Researcher: The target is the anti-anti-sigma factor from Marinobacter: MNSVADFDNDTGCLSFRGELTIYEANAASEHLCQAFASGGLRSVDLGGVTELDTAGLQILLLARRLEVSGSQTVALVNHSEAVREVFELAELEGQP

The starting binder is a nanobody, numbered sequentially along its chain: QVQLVESGGGLVQAGGSLRLSCAASGSDFRIFFMGWYRQAPGKQRELVAVIFSRTTEGYADSVEGRSTISSDNAKNTVYLQLSSLKPEDTAVYYCNAIVLSPSNILDADEYWGQGTQVTVSS

In silico complex, binder last:
């Protein structure tokens, strides 16, 4: 029921909102894929993300590796507290 | 280590078709993204088509309706079928993969093939 993402063609910003978890993963992947394929994707705004699990995290890790024109990659911006918490926890647990 | 090998390029007349293949081999990494890019002489590398996870596909406007990306997960191979080829499709086509490490969820590696030349004559 939750809206997963909105893409603003003028700014190139894909905004995820609400929960970004295994239950939203297919829809989130579709939004990311379509925004990226359009050629206009520049950034992913995470300020509206209220919950993030491993499935959501993997989508974000994919997103930041996507090459846009000129060898630039998609930027992750505006991390919410929920997102920051997961990145910090994963960094601690996933250290090489 | 993952190695990407493109094949299927060549010389073709305008209006013709080609099927490009990108085979991934190496370690037991989970491939999360595979995509095709192309670069014409003097131009920046540009996206052609992508496949996320296994089934979610996307296409650049320049090839929409003239291309199909598909995968054979048993062979770790992604295909790009190009049809109605035009001289402006002439480029080196590169396969790209993003692979997630099973042992570190923050560890994603990016791999590129060496490219395959597609030349479309008028």
């Amino acid at each position: 029921m939750n809206s997963v993402a909105d893409f603003d063609n003028d700014t190139g910003c894909l905004s995820f909102r609400g929960e970004l978890t295994i239950y939203e993963a297919n829809a989130a992947s579709e939004h990311l894929c379509q925004a990226f394929a359009s050629g206009g994707l520049r950034s992913v705004d995470l300020g509206g993300v209220t919950e993030l699990d491993t499935a959501g995290l993997q989508i974000l890790l994919l997103a930041r590796r996507l090459e846009v024109s000129g060898s630039q990659t998609v930027a992750l911006v505006n991390h919410s507290e929920a997102v920051r918490e997961v990145f910090e926890l994963a960094e601690l647990e996933g250290q090489p | 280590q993952v190695q990407l090998v493109e094949s299927g390029g060549g010389l073709v007349q305008a209006g013709g078709s080609l099927r490009l293949s990108c085979a991934a081999s190496g370690s037991d990494f989970r491939i999360f993204f595979m995509g095709w890019y192309r670069q014409a002489p003097g131009k920046q590398r540009e996206l052609v088509a992508v496949i996320f996870s296994r089934t979610t596909e996307g296409y650049a406007d320049s090839v929409e309706g003239r291309s199909t990306i598909s995968s054979d997960n048993a062979k770790n191979t992604v295909y790009l079928q190009l049809s109605s080829l035009k001289p402006e499709d002439t480029a080196v086509y590169y396969c790209n993969a993003i692979v997630l490490s099973p042992s570190n969820i923050l560890d994603a590696d990016e791999y590129w093939g060496q490219g395959t030349q597609v030349t479309v004559s008028s």

Modeller: All the structures and effects here are computed predictions, untested by experiment.

Researcher: In the binder's CDR3 loop, A108 makes a backbone hydrogen bond to target R65. In the model, does A to W at position 108 tighten or loosen the complex?

Modeller: Neither; predicted binding is about the same, so the starting design remains the parent. Tryptophan keeps that bond, lies against target Q58, L61 and L62, and hydrogen-bonds to the Q58 backbone. Binder F33 loses target L62, however, which may offset the gains.

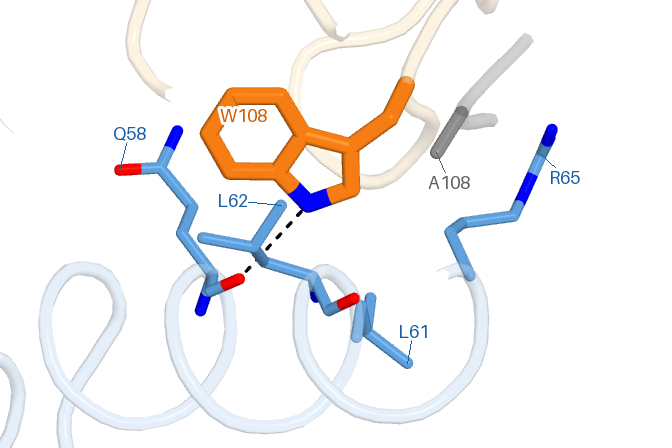
A to W at position 108, with the old side chain gray, the new one orange, and target Q58, L61, L62 and R65 blue. The close-ups each come from a single predicted structure, whose polar contacts are dashed; the text goes by what most predictions agree on, which may be fewer bonds.

Researcher: Binder E57, in CDR2, has a backbone hydrogen bond to target Q34. Could E to W at position 57 give a tighter hold?

Modeller: No, the predicted hold is looser, and the parent stays. Tryptophan only grazes target C33, and the bond to Q34 is gone. The bulky ring probably displaces the backbone without finding a pocket in return.

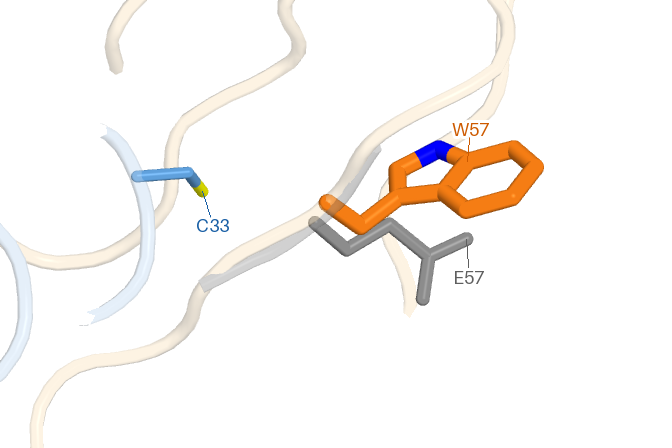
E to W at position 57, beside target C33.

Researcher: Binder L100, in CDR3, rests against target Q58. Would L to P at position 100 strengthen the grip?

Modeller: No, modelled binding stays roughly where it was, so leucine remains. Proline makes no lasting contact, while binder D107 gains a salt bridge to target R65. Either the leucine contributes little or the new bridge compensates.

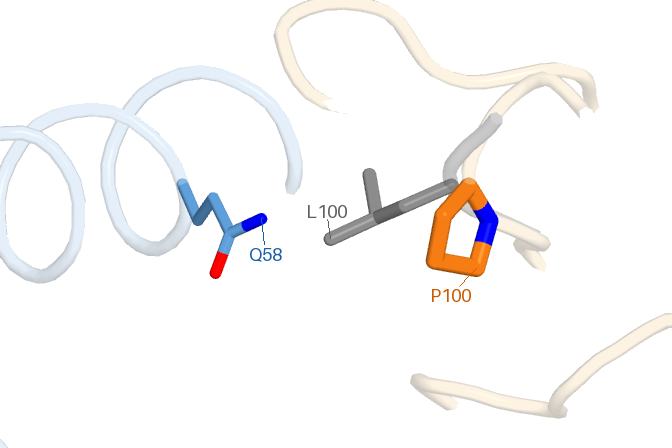
L to P at position 100, with target Q58.

Researcher: Binder F52, in CDR2, sits against target L32, C33, L62 and L66. Does F to N at position 52 tighten or loosen the modelled complex?

Modeller: It loosens the predicted complex, and the swap is dropped. The mutant has no reliably placed binding pose, so its contacts can't be described. A small polar amide is probably a poor substitute for a ring covering so hydrophobic a patch.

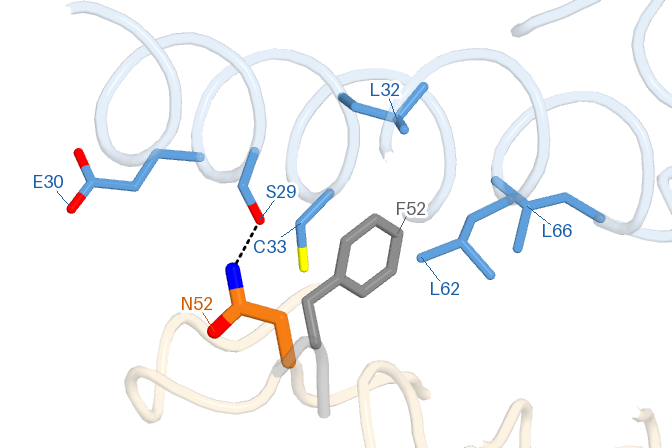
F to N at position 52, with target L32, C33, L62 and L66.

Researcher: Binder I105, in CDR3, touches target T54. Could I to V at position 105 make the hold tighter?

Modeller: No, the computed hold stays similar, and the parent is unchanged. Valine, one carbon smaller, only brushes target T54, Q58 and L61, suggesting that close packing on T54 matters little.

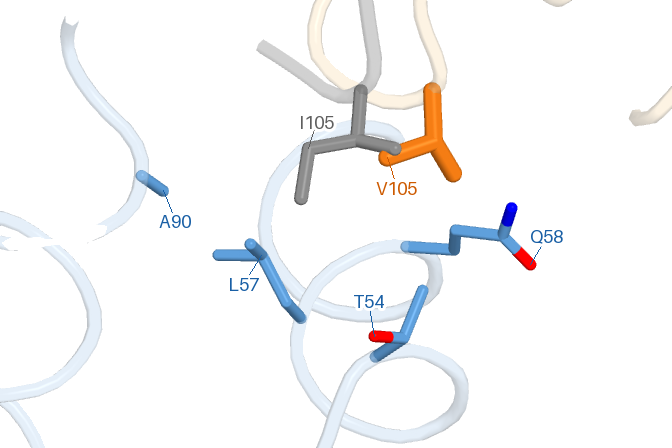
I to V at position 105, with target T54, L57, Q58 and A90.

Researcher: Next along the binder, L106 contacts target L57 and A90. Would L to R at position 106 strengthen binding?

Modeller: No, predicted binding is much as before, so leucine stays. Arginine keeps target A90, gives up L57 and forms a salt bridge with E93, while binder D107 pairs with target R65. Binder F32 and Q44 lose their links to target L62 and S69 respectively, so gains and losses may cancel.

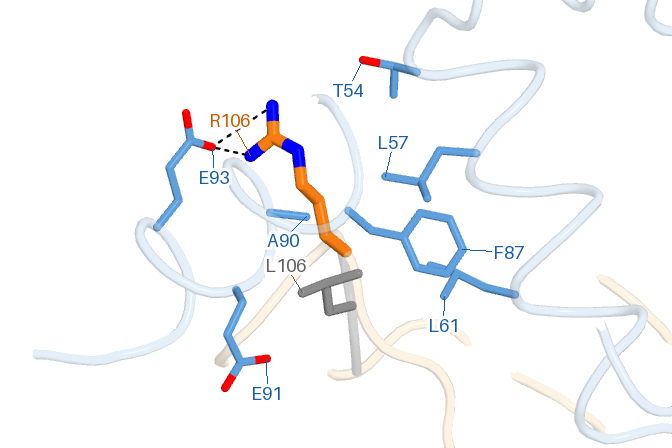
L to R at position 106, with target L57, A90 and E93.

Researcher: Binder F32, in CDR1, leans on target I59 and L62. In the model, does F to E at position 32 tighten or loosen the complex?

Modeller: It tightens the modelled complex, and this mutant becomes the parent. Glutamate has no persistent target contact, and binder Q44 loses its hydrogen bond to target S69, so the contacts don't explain the gain. Perhaps removing the ring lets neighbouring residues settle better.

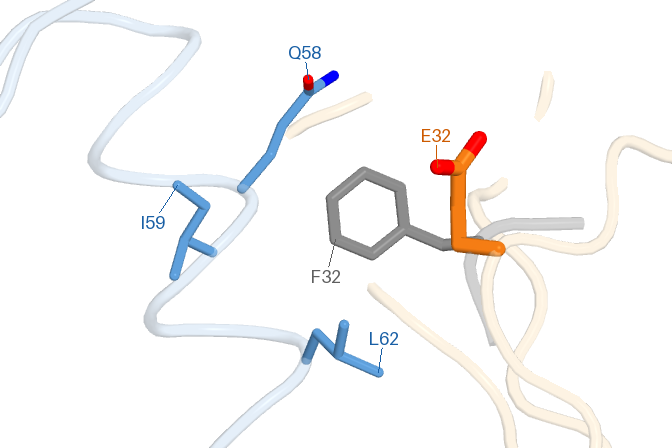
F to E at position 32, with target Q58, I59 and L62.

Researcher: Binder E110, in CDR3, just brushes target R65. Could E to K at position 110 give a tighter hold?

Modeller: Yes, a tighter hold is predicted, and K110 joins E32 in the parent. Lysine hydrogen-bonds to the backbone of target R65 and forms a salt bridge with E67, while binder L106 gains a backbone hydrogen bond to target R64. Reversing the charge plausibly replaces repulsion near E67 with attraction, and supplies a hydrogen-bond donor.

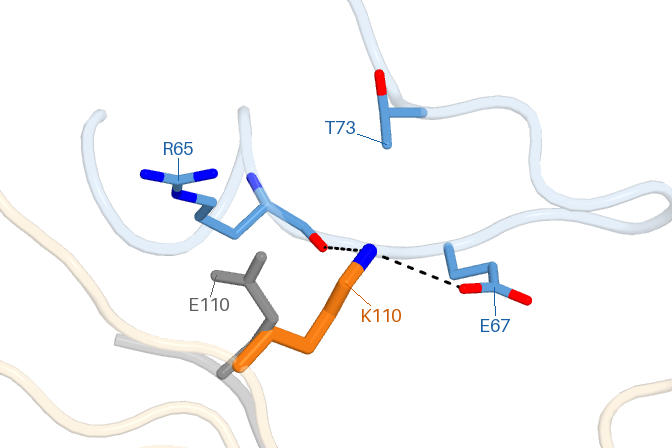
E to K at position 110, with target R65, E67 and T73.

Researcher: In this parent, binder I105 lies against target A90. Would I to L at position 105 strengthen the grip?

Modeller: No, the expected grip is about the same, so isoleucine stays. Leucine meets the same alanine, and binder Q44 picks up target G70. Where the side chain branches seems unimportant here.

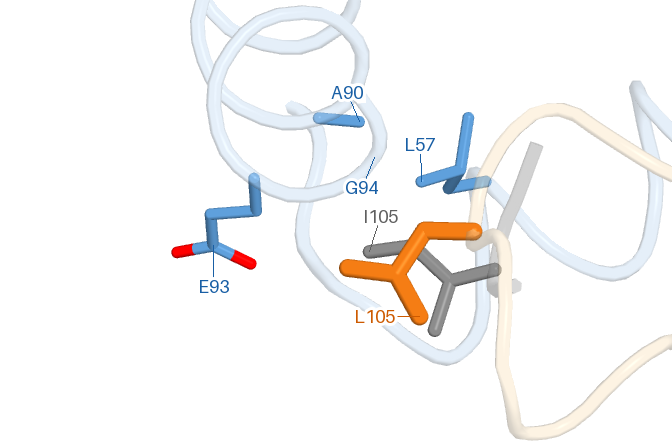
I to L at position 105, with target L57, A90, E93 and G94.

Researcher: Binder T56, in CDR2, contacts target E30 and C33. Does T to I at position 56 tighten or loosen the computed complex?

Modeller: The computed complex tightens, and I56 is carried forward with E32 and K110. Isoleucine keeps both contacts and reaches target S29, while binder L106 gains target F87. A larger, nonpolar side chain probably covers this helix face more fully while retaining threonine's branched shape.

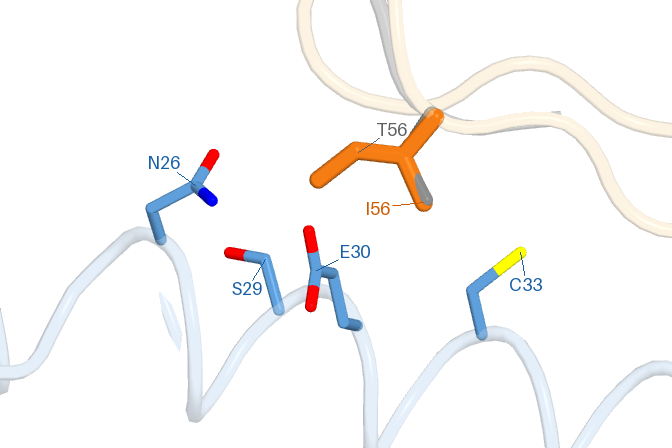
T to I at position 56, with target N26, S29, E30 and C33.

Researcher: Binder K110 bonds to the backbone of target R65 and pairs with E67. Could K to R at position 110 tighten the hold?

Modeller: No, the predicted hold stays similar, and lysine remains. Arginine keeps the bond to R65 but lacks the salt bridge. That suggests the bridge itself is dispensable, and that what counts is a positive hydrogen-bond donor in place of the original acid.

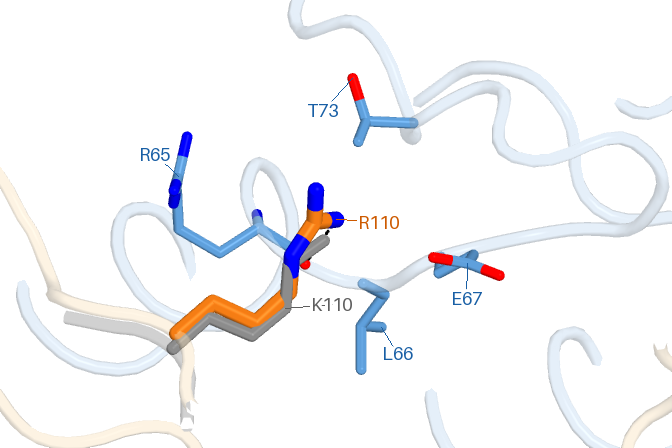
K to R at position 110, with target R65, L66 and E67.

Researcher: Binder F52 now nestles among target L32, C33, F36, L62 and L66. Would F to Y at position 52 strengthen the grip?

Modeller: No, it weakens the modelled grip, so phenylalanine stays. Tyrosine touches target S29 and retains only L62 from the old patch, although binder E32 and L100 also move against L62. Its hydroxyl is probably costly to bury among nonpolar side chains, pushing the ring out of place.

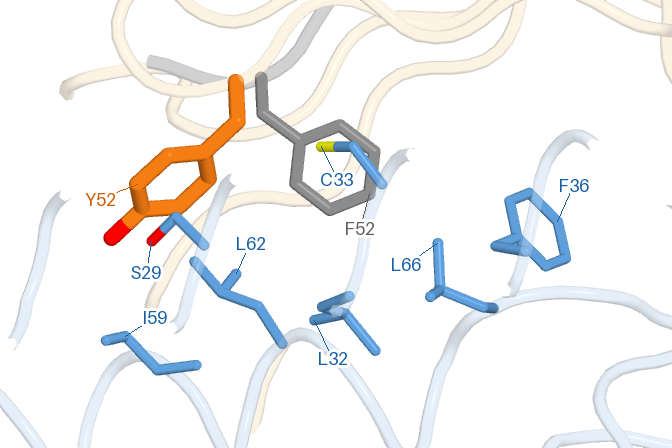
F to Y at position 52, with target S29, L32, C33, F36, L62 and L66.

Researcher: Binder E32 makes only glancing contact with target L62. In the model, does E to R at position 32 tighten or loosen the complex?

Modeller: Neither; predicted binding is essentially unchanged, and glutamate stays. Arginine adds a hydrogen bond to target Q58. Since opposite charges fare alike, the earlier gain probably owes more to losing phenylalanine than to acquiring a negative charge.

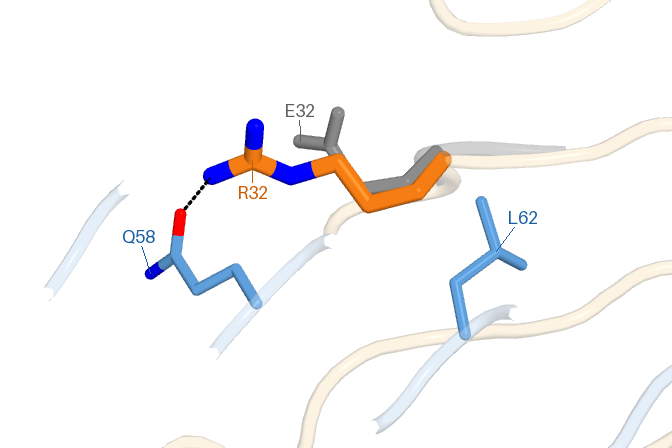
E to R at position 32, with target Q58 and L62.

Researcher: Binder L106 now touches target F87, A90 and E91, and its backbone bonds to R64. Could L to A at position 106 give a firmer hold?

Modeller: No, the modelled hold is similar, and the parent stands. Alanine loses target F87 but keeps A90, E91 and the bond to R64. A backbone bond needs no long side chain, which may explain the tolerance.

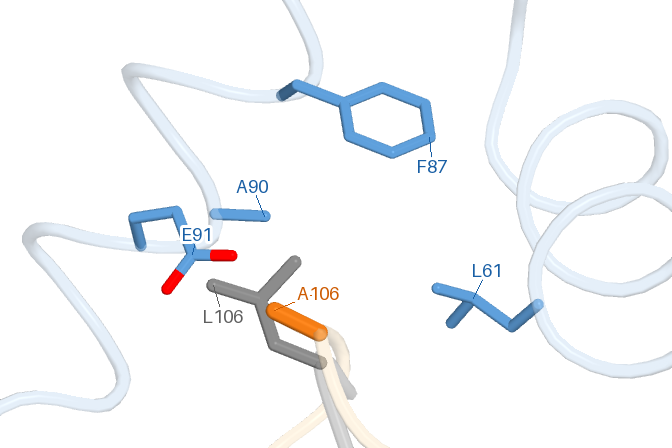
L to A at position 106, with target L61, F87, A90 and E91.

Researcher: Binder D109, in CDR3, skims target R65. Would D to Y at position 109 strengthen binding?

Modeller: No, computed binding stays about level, so the swap isn't kept. Tyrosine finds no stable partner on the target and may face solvent. Binder N104 gains a hydrogen bond to the backbone of target G94, without evident benefit.

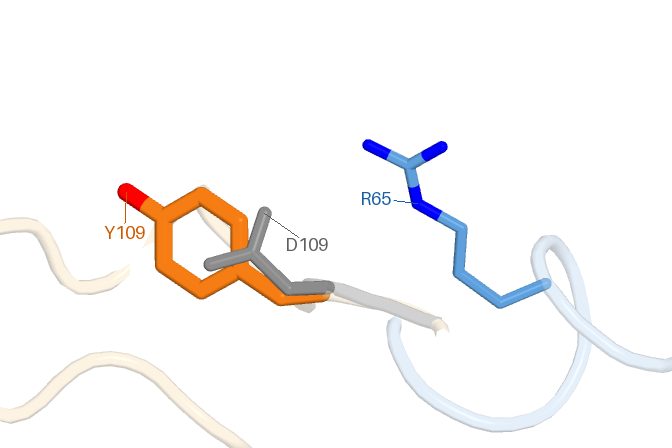
D to Y at position 109, with target R65.

Researcher: Binder I105 currently rests on target L57 and A90. Does I to T at position 105 tighten or loosen the modelled complex?

Modeller: Neither; the prediction hardly moves, and isoleucine remains. The smaller, polar threonine only grazes target A90. Together with valine and leucine, it suggests that hydrophobic packing at this position contributes little.

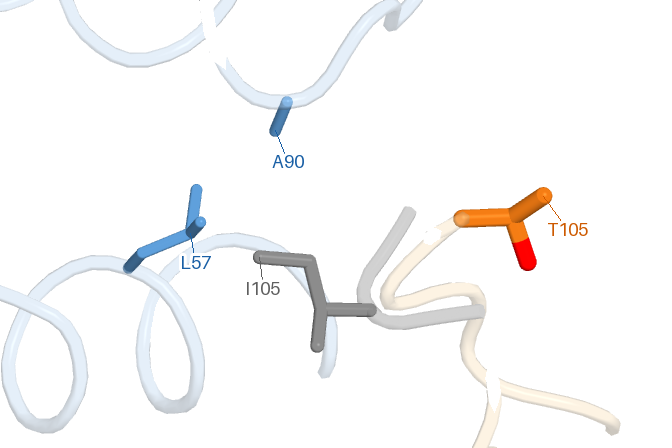
I to T at position 105, with target L57 and A90.

Researcher: Binder F52 still contacts target L32, C33, F36, L62 and L66. Could F to M at position 52 give a tighter hold?

Modeller: No, the expected hold stays similar, and phenylalanine is retained. Methionine keeps target L32, C33 and L66, while binder L106 loses target F87. Set beside asparagine and tyrosine, this suggests the site needs a sizeable nonpolar side chain, though not necessarily a ring.

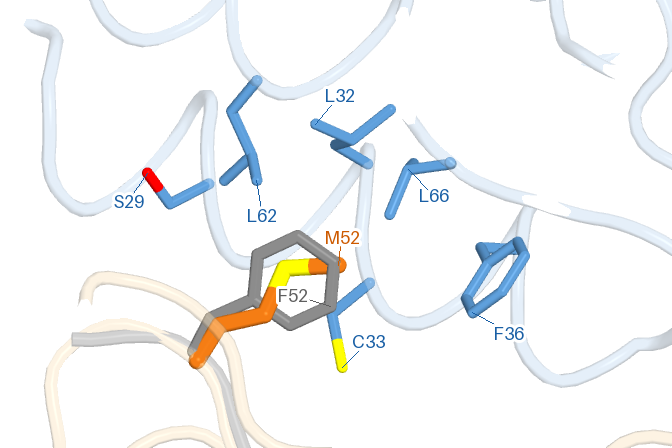
F to M at position 52, with target L32, C33, F36, L62 and L66.

Researcher: Binder L106 has its backbone bond to target R64 and lies against F87, A90 and E91. Would L to M at position 106 strengthen the grip?

Modeller: No, the predicted grip is roughly the same, so leucine stays. Methionine keeps all of those and adds target L61, while binder N104 touches target G94 and bonds to its backbone. As with alanine and arginine, the choice of side chain seems to matter little.

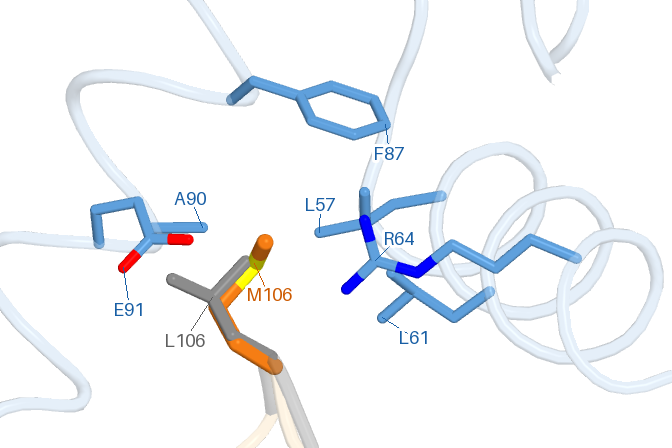
L to M at position 106, with target L61, R64, F87, A90 and E91.

Researcher: Binder D109 still only brushes target R65. In the model, does D to N at position 109 tighten or loosen the complex?

Modeller: Neither; modelled binding is about unchanged, and aspartate stays. Asparagine has a similar shape without the charge and makes no sustained target contact. Like tyrosine, it implies that any attraction between this aspartate and target R65 is minor.

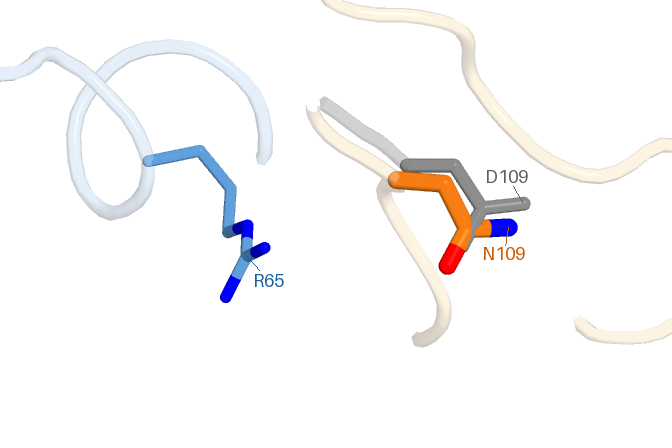
D to N at position 109, with target R65.

Researcher: Which design comes out best overall?

Modeller: The one combining F to E at position 32, T to I at position 56 and E to K at position 110. It is predicted to bind far better than the starting nanobody, with moderate confidence in the modelled interface. Its sequence is: QVQLVESGGGLVQAGGSLRLSCAASGSDFRIEFMGWYRQAPGKQRELVAVIFSRTIEGYADSVEGRSTISSDNAKNTVYLQLSSLKPEDTAVYYCNAIVLSPSNILDADKYWGQGTQVTVSS

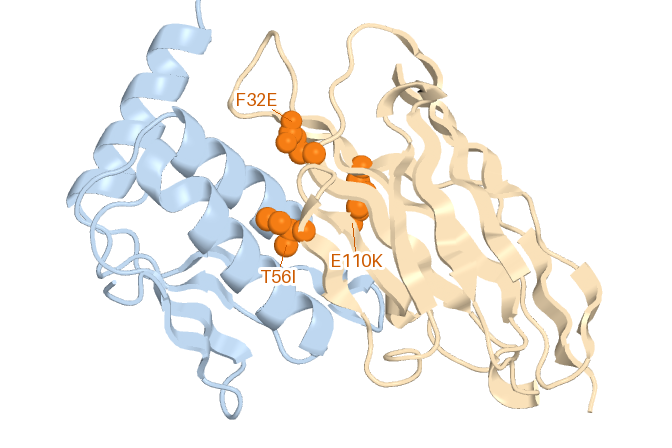
The whole final complex, with the target pale blue, the binder pale orange and the side chains that differ from the start as orange spheres.

Researcher: What does this target want from a binder?

Modeller: The predictions favor nonpolar cover over target L32, C33, F36, L62 and L66. Binder position 52 supplies it with phenylalanine or methionine, and isoleucine at 56 extends it along the helix toward target S29. Binder F33, L47, V50 and I98 also line this surface, though no swap tests their importance.

Around target R65 and E67, the predictions favor a positive hydrogen-bond donor, lysine or arginine, at binder position 110. Binder framework residues Y37, R45 and W112 also meet E67, and the backbone at binder positions 106 and 108 bonds to target R64 and R65. Binder position 32 does better with a long polar side chain of either charge than with phenylalanine. Positions 100, 105, 106, 108 and 109 tolerate the swaps tried, and extra contacts there bring no clear predicted gain.

The binder residues to avoid, on these predictions, are asparagine or tyrosine at 52, tryptophan at 57, phenylalanine at 32 and glutamate at 110.